User: The target is a tetratricopeptide repeat protein, and the binder is a nanobody. Each chain is numbered sequentially.
Target sequence: MRISVILSYILFTTVSPVMAQNAYVSLGRQALFDGEFRKAVAHLERACVIDTTNADTYWMLGYSYYHNRAYKKCVTAYTKAISLKPVDGSAYLWRARAKSHMAKDPQISQSDKEKSLLGSIIDYTKALDIDGNDMLIYQNRAIAYREYGEFKLLSSKQADKARGVNSLKASITDLERVLNSDASRGDIENLIAISKEKLASATGRR
Starting binder sequence: QVQLQESGGGLVQPGGSLRLSCAASGTKLRDNPLGWYRQAPGKERELVASILPTSYPLYAESVEGRFTISRDNVKNTLYLQMNSLKPEDTAMYYCRDSNSRSWGQGTQVTVSS

Predicted complex (target, then binder):
């Protein structure tokens, strides 16, 4: 009698947690690669309940949450994956993307919006520390820098305004790096113009 | 837009080797779950090798120990090294990002004496 067949479906006689984990990991991985992210979440959640120490399983769970638009749960899953394997730049990238999406929730509190925007920038920065040649990460961080800058500029406090101005400058710097890598990117030129307009308005240099 | 292009297929004798390549544009392969699939005539597509950004590979039982999935992050290219090829490995081979909705043209692998 094949233990793997029994373990995959019903957990029959004497079954180790490792064998049960493998069954749900295999099913979740297959669903993930099939693009069936709801099914992937269902299987991978069970896998993580059985074994809380597998960074790769949490990575797959986070990825499946992201594509199922469950961004808060995505952040939680990748936070666990990072705690288990902190050298994985891809986990920081996907957590940053999830935090960026959380910041766009129209019902988010101002405090949680600031936390999510800053957390996204920090995670993009960590991903770039691991691989500094990813122009898509620079582009995404630039958008997060602009959004954080705009958020801080709503404050009447001078220190917040200064942070807002610096964040807009950081956005432009990241976008110029992307444009220098591919000068044909008219969409990047438009993003630069948006941040420069916001910067000019904030500094009174209109 | 993500684009993946397969190459490296061909005709080989049993016991031979091939290396398939999948060149990517519009995404970084290091950041995405990736897989090699195959489809023999009259059969459904099957996932034969997959790799996570964490470099955790998994293989179908039928190819374990013979096939090796890898990626080159500098060239942004996914590979499938196929050794000890058998006639039952004859199929059209495809690479795929897990979020893709469509299949490319693939690359044909034919193993016959």
């Amino acid at each position: 009698m094949r233990i793997s067949v029994i373990l995959s479906y019903i957990l029959f006689t004497t079954v180790s947690p490792v064998m049960a984990q493998n069954a749900y990991v295999s099913l979740g991985r297959q669903a993930l690669f099939d693009g069936e992210f709801r099914k992937a979440v269902a299987h991978l959640e069970r896998a993580c309940v059985i074994d809380t120490t597998n960074a790769d399983t949490y990575w797959m769970l986070g990825y499946s949450y992201y594509h199922n638009r469950a961004y808060k749960k995505c952040v939680t899953a990748y936070t666990k994956a990072i705690s288990l394997k902190p050298v994985d730049g891809s986990a920081y990238l996907w957590r940053a993307r999830a935090k960026s999406h959380m910041a766009k929730d129209p019902q988010i509190s101002q405090s949680d919006k600031e936390k999510s925007l800053l957390g996204s920038i920090i995670d993009y920065t960590k991903a770039l520390d691991i691989d500094g040649n990813d122009m898509l990460i620079y582009q995404n961080r630039a958008i997060a820098y602009r959004e954080y800058g705009e958020f801080k500029l709503l404050s009447s406090k001078q220190a917040d305004k200064a942070r807002g101005v610096n964040s807009l400058k950081a956005s432009i710097t990241d976008l110029e790096r992307v444009l220098n890598s591919d000068a044909s990117r008219g969409d990047i030129e438009n993003l630069i113009a948006i941040s420069k307009e916001k910067l000019a308005s904030a500094t009174g240099r209109r | 837009q993500v684009q993946l292009q397969e190459s490296g297929g061909g005709l080989v004798q049993p016991g031979g080797s091939l290396r398939l390549s999948c060149a990517a544009s519009g995404t970084k392969l290091r950041d995405n779950p990736l897989g090699w699939y195959r489809q023999a005539p009259g059969k459904e597509r099957e996932l034969v090798a997959s790799i996570l950004p964490t470099s955790y590979p998994l293989y179908a039982e039928s190819v374990e120990g013979r096939f090796t999935i890898s990626r080159d992050n500098v060239k942004n290219t996914l590979y499938l090294q196929m050794n000890s090829l058998k006639p039952e490995d004859t199929a059209m081979y495809y690479c795929r990002d897990s979020n893709s909705r469509s299949w490319g043209q693939g690359t044909q692998v034919t193993v016959s004496s």
All structures and binding effects discussed here are computed estimates, and no experiment has tested them.

User: The first candidate is G35N. In the binder's CDR1, G35 only grazes the target's F33. True or false: this variant would outperform the starting design in binding the target?

Expert: False; it is predicted to underperform by a wide margin, so the starting design remains the best design so far. The model settles on no reliable placement, leaving no new contacts to read. Glycine has no side chain, so asparagine may simply be too bulky here.

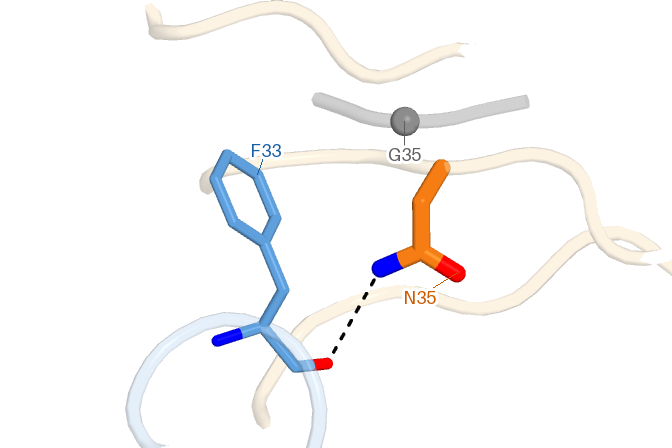
G35N in close-up, with the old side chain gray, the new one orange and the target's F33 blue. Throughout, dashed lines are the polar contacts of just the one model drawn; the description keeps to bonds found in a majority of the models.

User: Now P33T/L34F/L58F. P33 packs against the target's L32, F33, W59 and Y63, L34 grazes F33, and L58 in CDR2 packs against R29. If you tried this, what outcome for binding would you anticipate?

Expert: A large decline, by prediction, so nothing is carried forward. T33 gains hydrogen bonds to Y63 but keeps only F33 as a packing partner. F34 has no steady contact, while F58 touches R29 and F33. The binder also shifts, and D31 loses L93 and W94. Polar threonine probably suits this greasy patch less well than proline, though the three changes can't be separated.

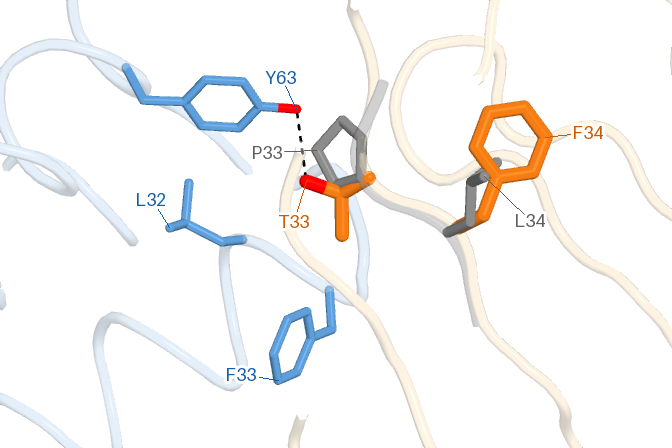
P33T and L34F near the target's L32, F33 and Y63, with the old binder laid onto the new pose.

User: What about P33T/L34V, with the same two CDR1 residues starting from the same contacts? Does predicted binding get worse or better?

Expert: Much worse, most likely, and the best design so far stands. T33 packs only against F33, and V34 grazes it just as leucine did. D31 loses L93, and T54 loses its hydrogen bond to D56. Lost nonpolar contact at position 33 is a plausible cause, but V34 came along with it.

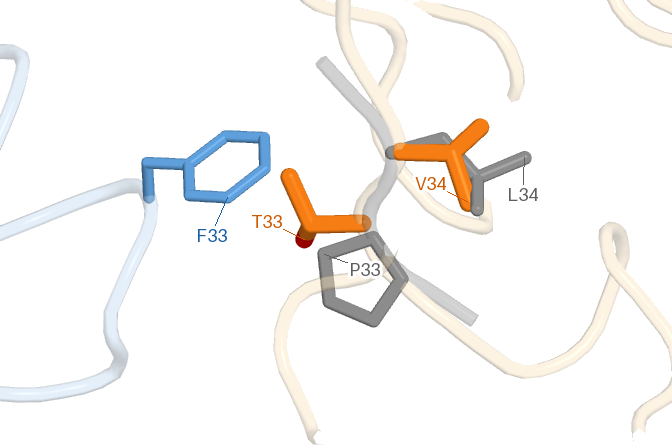
P33T and L34V beside the target's F33, with the old binder laid onto the new pose.

User: Next, P33I/G35P/D97R. P33 has its four packing partners, G35 grazes F33, and D97 in CDR3 grazes Y63. Identify the impact on binding strength.

Expert: Predicted binding strength decreases sharply, and the changes are dropped. The model gives no dependable pose, so there are no new contacts to compare. Added bulk at position 35 may again be a problem, but this trio can't show which change does the harm.

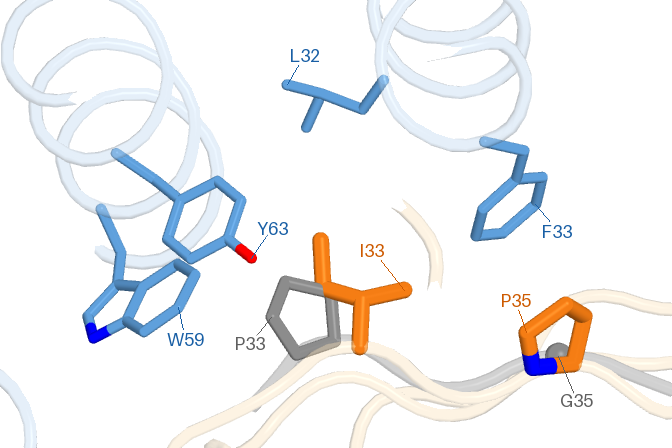
P33I and G35P in close-up with the target's L32, F33, W59 and Y63.

User: If we introduced P33K/L58R, replacing the proline on L32, F33, W59 and Y63 and the leucine on R29, should we expect the binder to improve?

Expert: No, expect a steep decline in predicted binding; the starting design still leads. Again the model finds no trustworthy pose. Both changes add positive charge, which seems a poor match for a mostly nonpolar patch at one position and for the target's own R29 at the other.

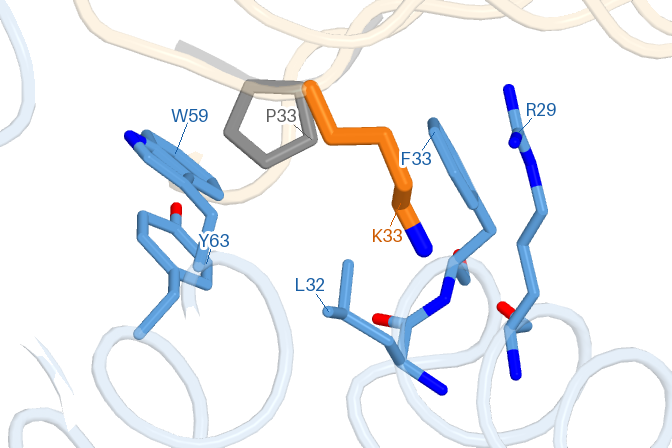
P33K near the target's R29, L32, F33, W59 and Y63, with the variant laid onto the earlier design's pose.

User: Consider S55G/S98A. S55 in CDR2 has no steady target contact. S98 in CDR3 packs against L32 and F33 and hydrogen-bonds to Y63. True or false: this variant would outperform the best design so far?

Expert: True; it is predicted to bind better, so both changes are carried forward. G55 still touches nothing steadily. A98 keeps F33 but gives up L32 and the bond to Y63, while neighboring N99 gains a hydrogen bond to H67. Small, nonpolar alanine may sit well against F33, but the contacts don't clearly explain the gain or divide the credit.

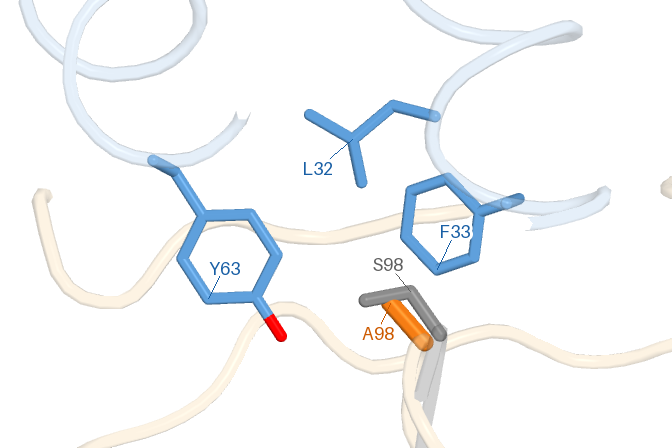
S98A in close-up with the target's L32, F33 and Y63.

User: On that new design, take I51D/P57L/R96W. I51 and P57 in CDR2 graze R29, and R96 in CDR3 grazes F33. What outcome for binding would you anticipate?

Expert: A large predicted decline, so none of these is kept. W96 actually gains packing against F33 and a hydrogen bond to its backbone, while D51 and L57 still only graze R29. Elsewhere, N99 loses its bond to H67 and L52 loses D56. Those losses look too modest to explain the size of the drop.

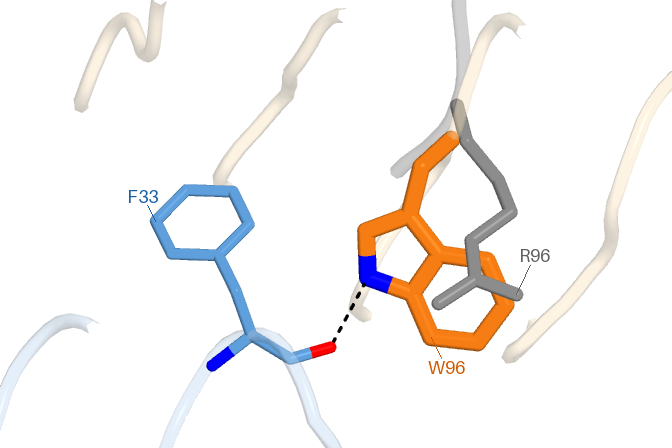
R96W in close-up with the target's F33.

User: Now D31L/G35E/L52T. D31 packs against L93, makes a backbone hydrogen bond to W94 and sits near D134, a like charge. G35 grazes F33, and L52 packs against R29, D56, W59 and M60. Does predicted binding get worse or better?

Expert: Far worse, most likely, and the best design so far is unchanged. L31 keeps the W94 bond and packs against G89, D131 and D134, but T52 merely grazes M60 and E35 makes no steady contact. The pose shifts, and P33 loses L32 and F33. Smaller, more polar threonine probably fills the space at position 52 poorly, though E35 could be equally to blame.

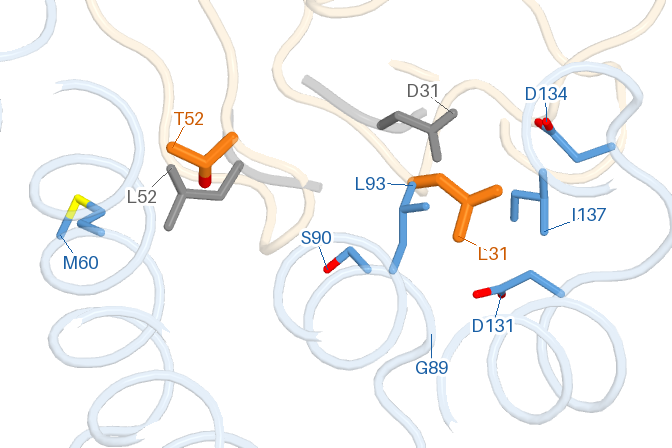
D31L and L52T among the target's M60, G89, S90, L93, D131, D134 and I137.

User: Identify the impact of K28S/P33S/G35L on binding strength. K28 in CDR1 grazes D134, P33 packs against L32, F33, W59 and Y63, and G35 grazes F33.

Expert: Predicted binding strength falls heavily, so the changes are set aside. No reliable pose emerges, and so no new contacts can be read. Leucine is much larger than glycine, which may matter at position 35, but the three effects remain tangled.

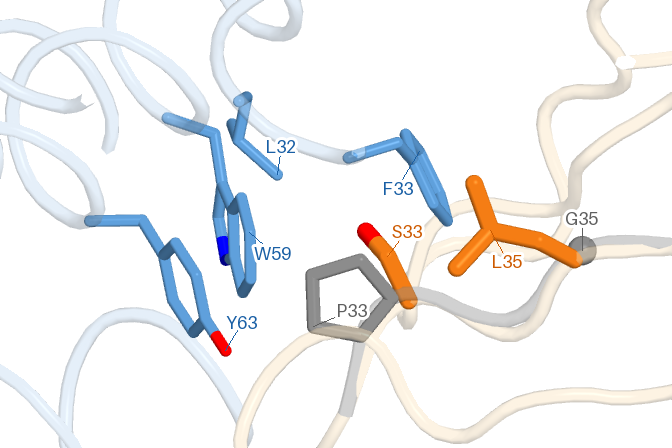
P33S and G35L near the target's L32, F33, W59 and Y63, with the variant laid onto the earlier design's pose.

User: If we introduced R30N/P33H/P53I, should we expect an improvement? R30 packs against D131 and forms a salt bridge with D134, P33 has its usual four partners, and P53 in CDR2 packs against W59 and S90.

Expert: No, expect a decline, plainly worse by prediction; nothing carries forward. N30 and I53 have no steady contacts, and H33 keeps only F33. The pose shifts, with L52 and Y56 picking up some new contacts. Neutral asparagine can't replace arginine's salt bridge, a likely part of the loss.

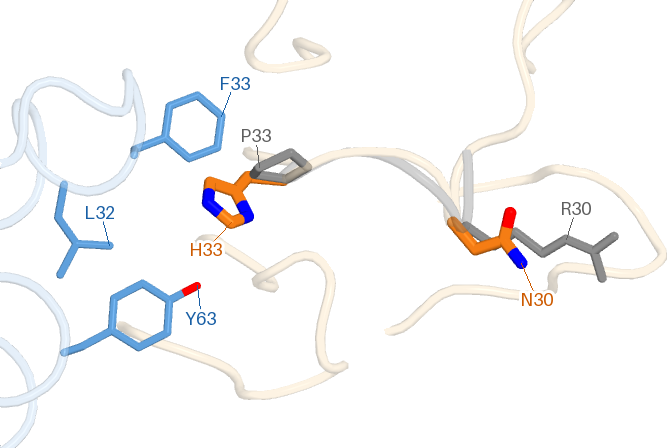
P33H and R30N near the target's L32, F33 and Y63, with the old binder laid onto the new pose.

User: Here is P53K/A98P. P53 packs against W59 and S90, and A98 against F33. True or false: it would outperform the best design so far?

Expert: False; it is predicted to underperform clearly, so P53 and A98 stay. P98 holds F33 and adds D34, but K53 touches nothing steadily. The pose shifts, costing R30 its packing on D131 and D31 its contacts with L93 and W94. Charged lysine is probably a weak substitute for proline beside W59, although P98 may contribute to the loss.

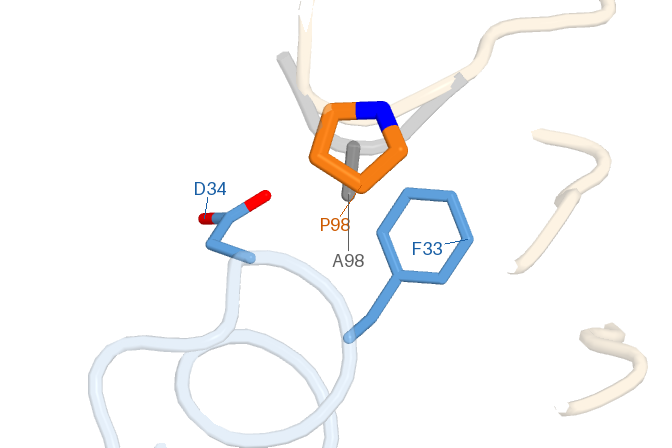
A98P near the target's F33 and D34, with the old binder laid onto the new pose.

User: Suppose you tried T54N alone. T54 in CDR2 hydrogen-bonds to D56, packs against W59 and makes a backbone hydrogen bond to K85. What would you anticipate?

Expert: A plain decline in predicted binding, so T54 is retained. N54 keeps the bond to D56 and adds contacts with D88, but loses W59 and K85. Threonine's methyl group probably suits W59 better than asparagine's wholly polar end.

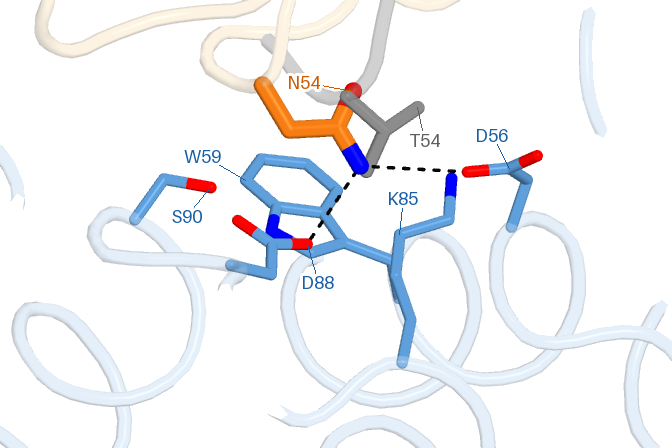
T54N in close-up with the target's D56, W59, K85, D88 and S90.

User: Can you tell me whether R30K makes predicted binding worse or better? R30 packs against D131 and has a salt bridge with D134.

Expert: Better, most likely, and K30 is carried forward. It packs against both D131 and D134 and forms salt bridges with both. The positive charge is preserved, and engaging two acidic residues instead of one may account for the gain.

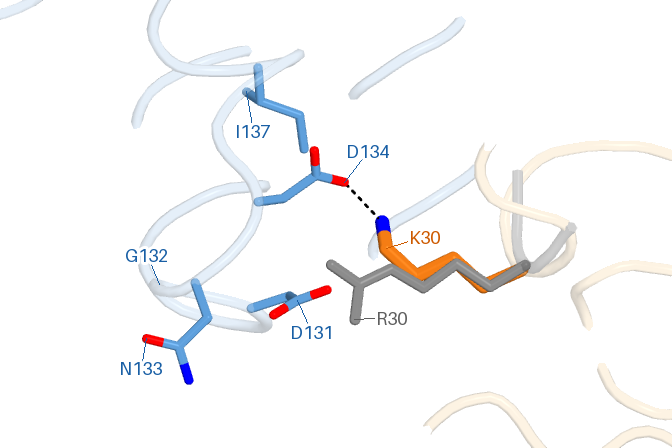
R30K in close-up with the target's D131, G132, N133, D134 and I137.

User: With K30 in place, identify the impact of D31Y/L52F/Y56L. D31 packs against L93, bonds through its backbone to W94 and sits near the like-charged D134. L52 packs against D56, W59 and M60, and Y56 against D56.

Expert: Predicted binding strength increases, and all three changes are kept. Y31 retains L93 and W94, adds packing on S90, D134, L136 and I137, and hydrogen-bonds to D134. F52 reaches R29, L32, F33, W59 and M60, while L56 still packs against D56. Larger aromatic surfaces and the removal of a negative charge near D134 plausibly help, but the credit is shared.

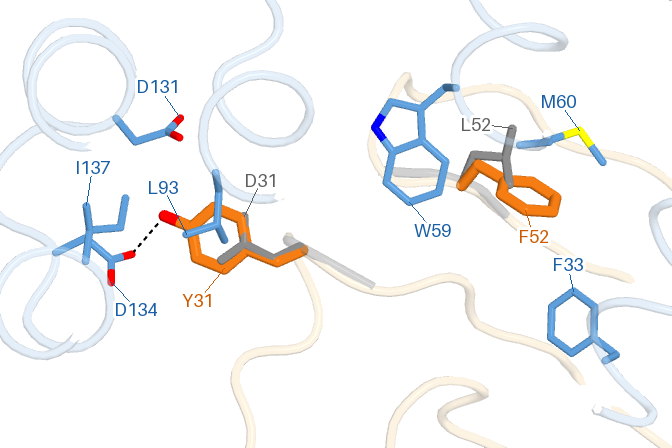
D31Y and L52F among the target's F33, W59, M60, L93, D131, D134 and I137.

User: If we introduced P33V by itself, in place of the proline on L32, F33, W59 and Y63, should we expect the binder to improve?

Expert: No, expect a large decline in predicted binding; P33 remains. V33 still packs against F33, W59 and Y63, losing only L32, and F52 loses L32 too. Since valine is also nonpolar, greasiness alone evidently isn't enough. Proline's rigid ring may matter, but the contacts don't account for so large a drop.

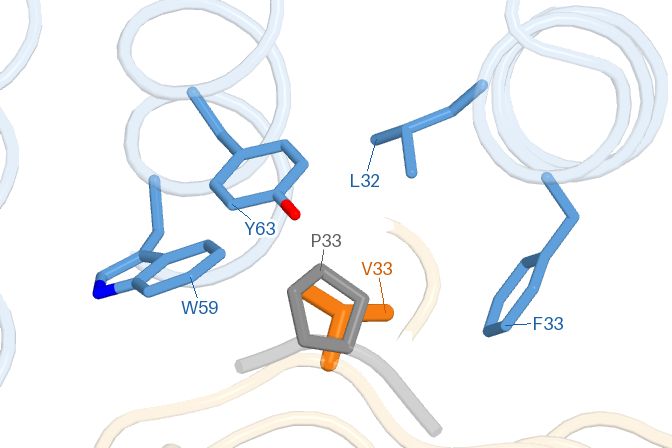
P33V in close-up with the target's L32, F33, W59 and Y63.

User: Now Y31P/R101P. Y31 packs against S90, L93, D134, L136 and I137, with hydrogen bonds to D134 and, through its backbone, W94. R101 in CDR3 hydrogen-bonds to the backbone of F33. True or false: this variant would outperform the best design so far?

Expert: False; it is predicted to underperform by a wide margin, and both changes are rejected. P31 keeps only L93 and the W94 backbone bond, while P101 has no steady contact. Proline lacks tyrosine's aromatic surface and arginine's charge, so either loss could be responsible.

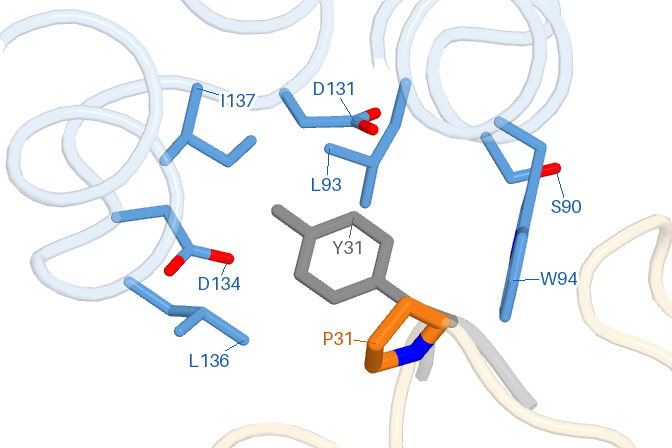
Y31P in close-up with the target's S90, L93, W94, D131, D134, L136 and I137.

User: Which design is the overall best?

Expert: It is the starting nanobody with S55G/S98A, R30K and D31Y/L52F/Y56L, predicted to bind far better than the original.
Final binder sequence: QVQLQESGGGLVQPGGSLRLSCAASGTKLKYNPLGWYRQAPGKERELVASIFPTGLPLYAESVEGRFTISRDNVKNTLYLQMNSLKPEDTAMYYCRDANSRSWGQGTQVTVSS

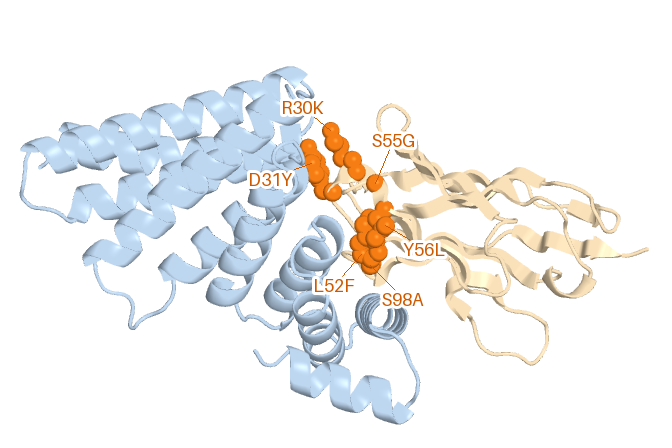
The whole final complex, with the target pale blue, the binder pale orange and the side chains that differ from the start shown as orange spheres.

User: What does this target want from a binder?

Expert: The predictions favor a nonpolar center flanked by positive charge. At the center, P33 meets L32, F33, W59 and Y63. Every replacement tried there fares worse, and valine does so on its own, so keep proline. Keep G35 as well: asparagine alone is heavily penalized, and larger residues fail in combinations.

In CDR2, a large nonpolar residue at 52, here phenylalanine, seems to suit F33, W59 and M60, though it was never tested alone. T54 is favored over asparagine for pairing a hydrogen bond to D56 with packing on W59. P53 and L58 look worth keeping, but their replacements always came with other changes.

Toward D131 and D134, the predictions favor positive charge at 30, with lysine ahead of arginine. Tyrosine at 31 adds aromatic contact and avoids placing an acid near D134, but its separate effect is unknown. In CDR3, small A98 against F33 and R101 bonding to that residue's backbone appear useful, with the same caution.

What to avoid, then, is bulk at 35, any substitute for proline at 33, and probably loss of positive charge at 30.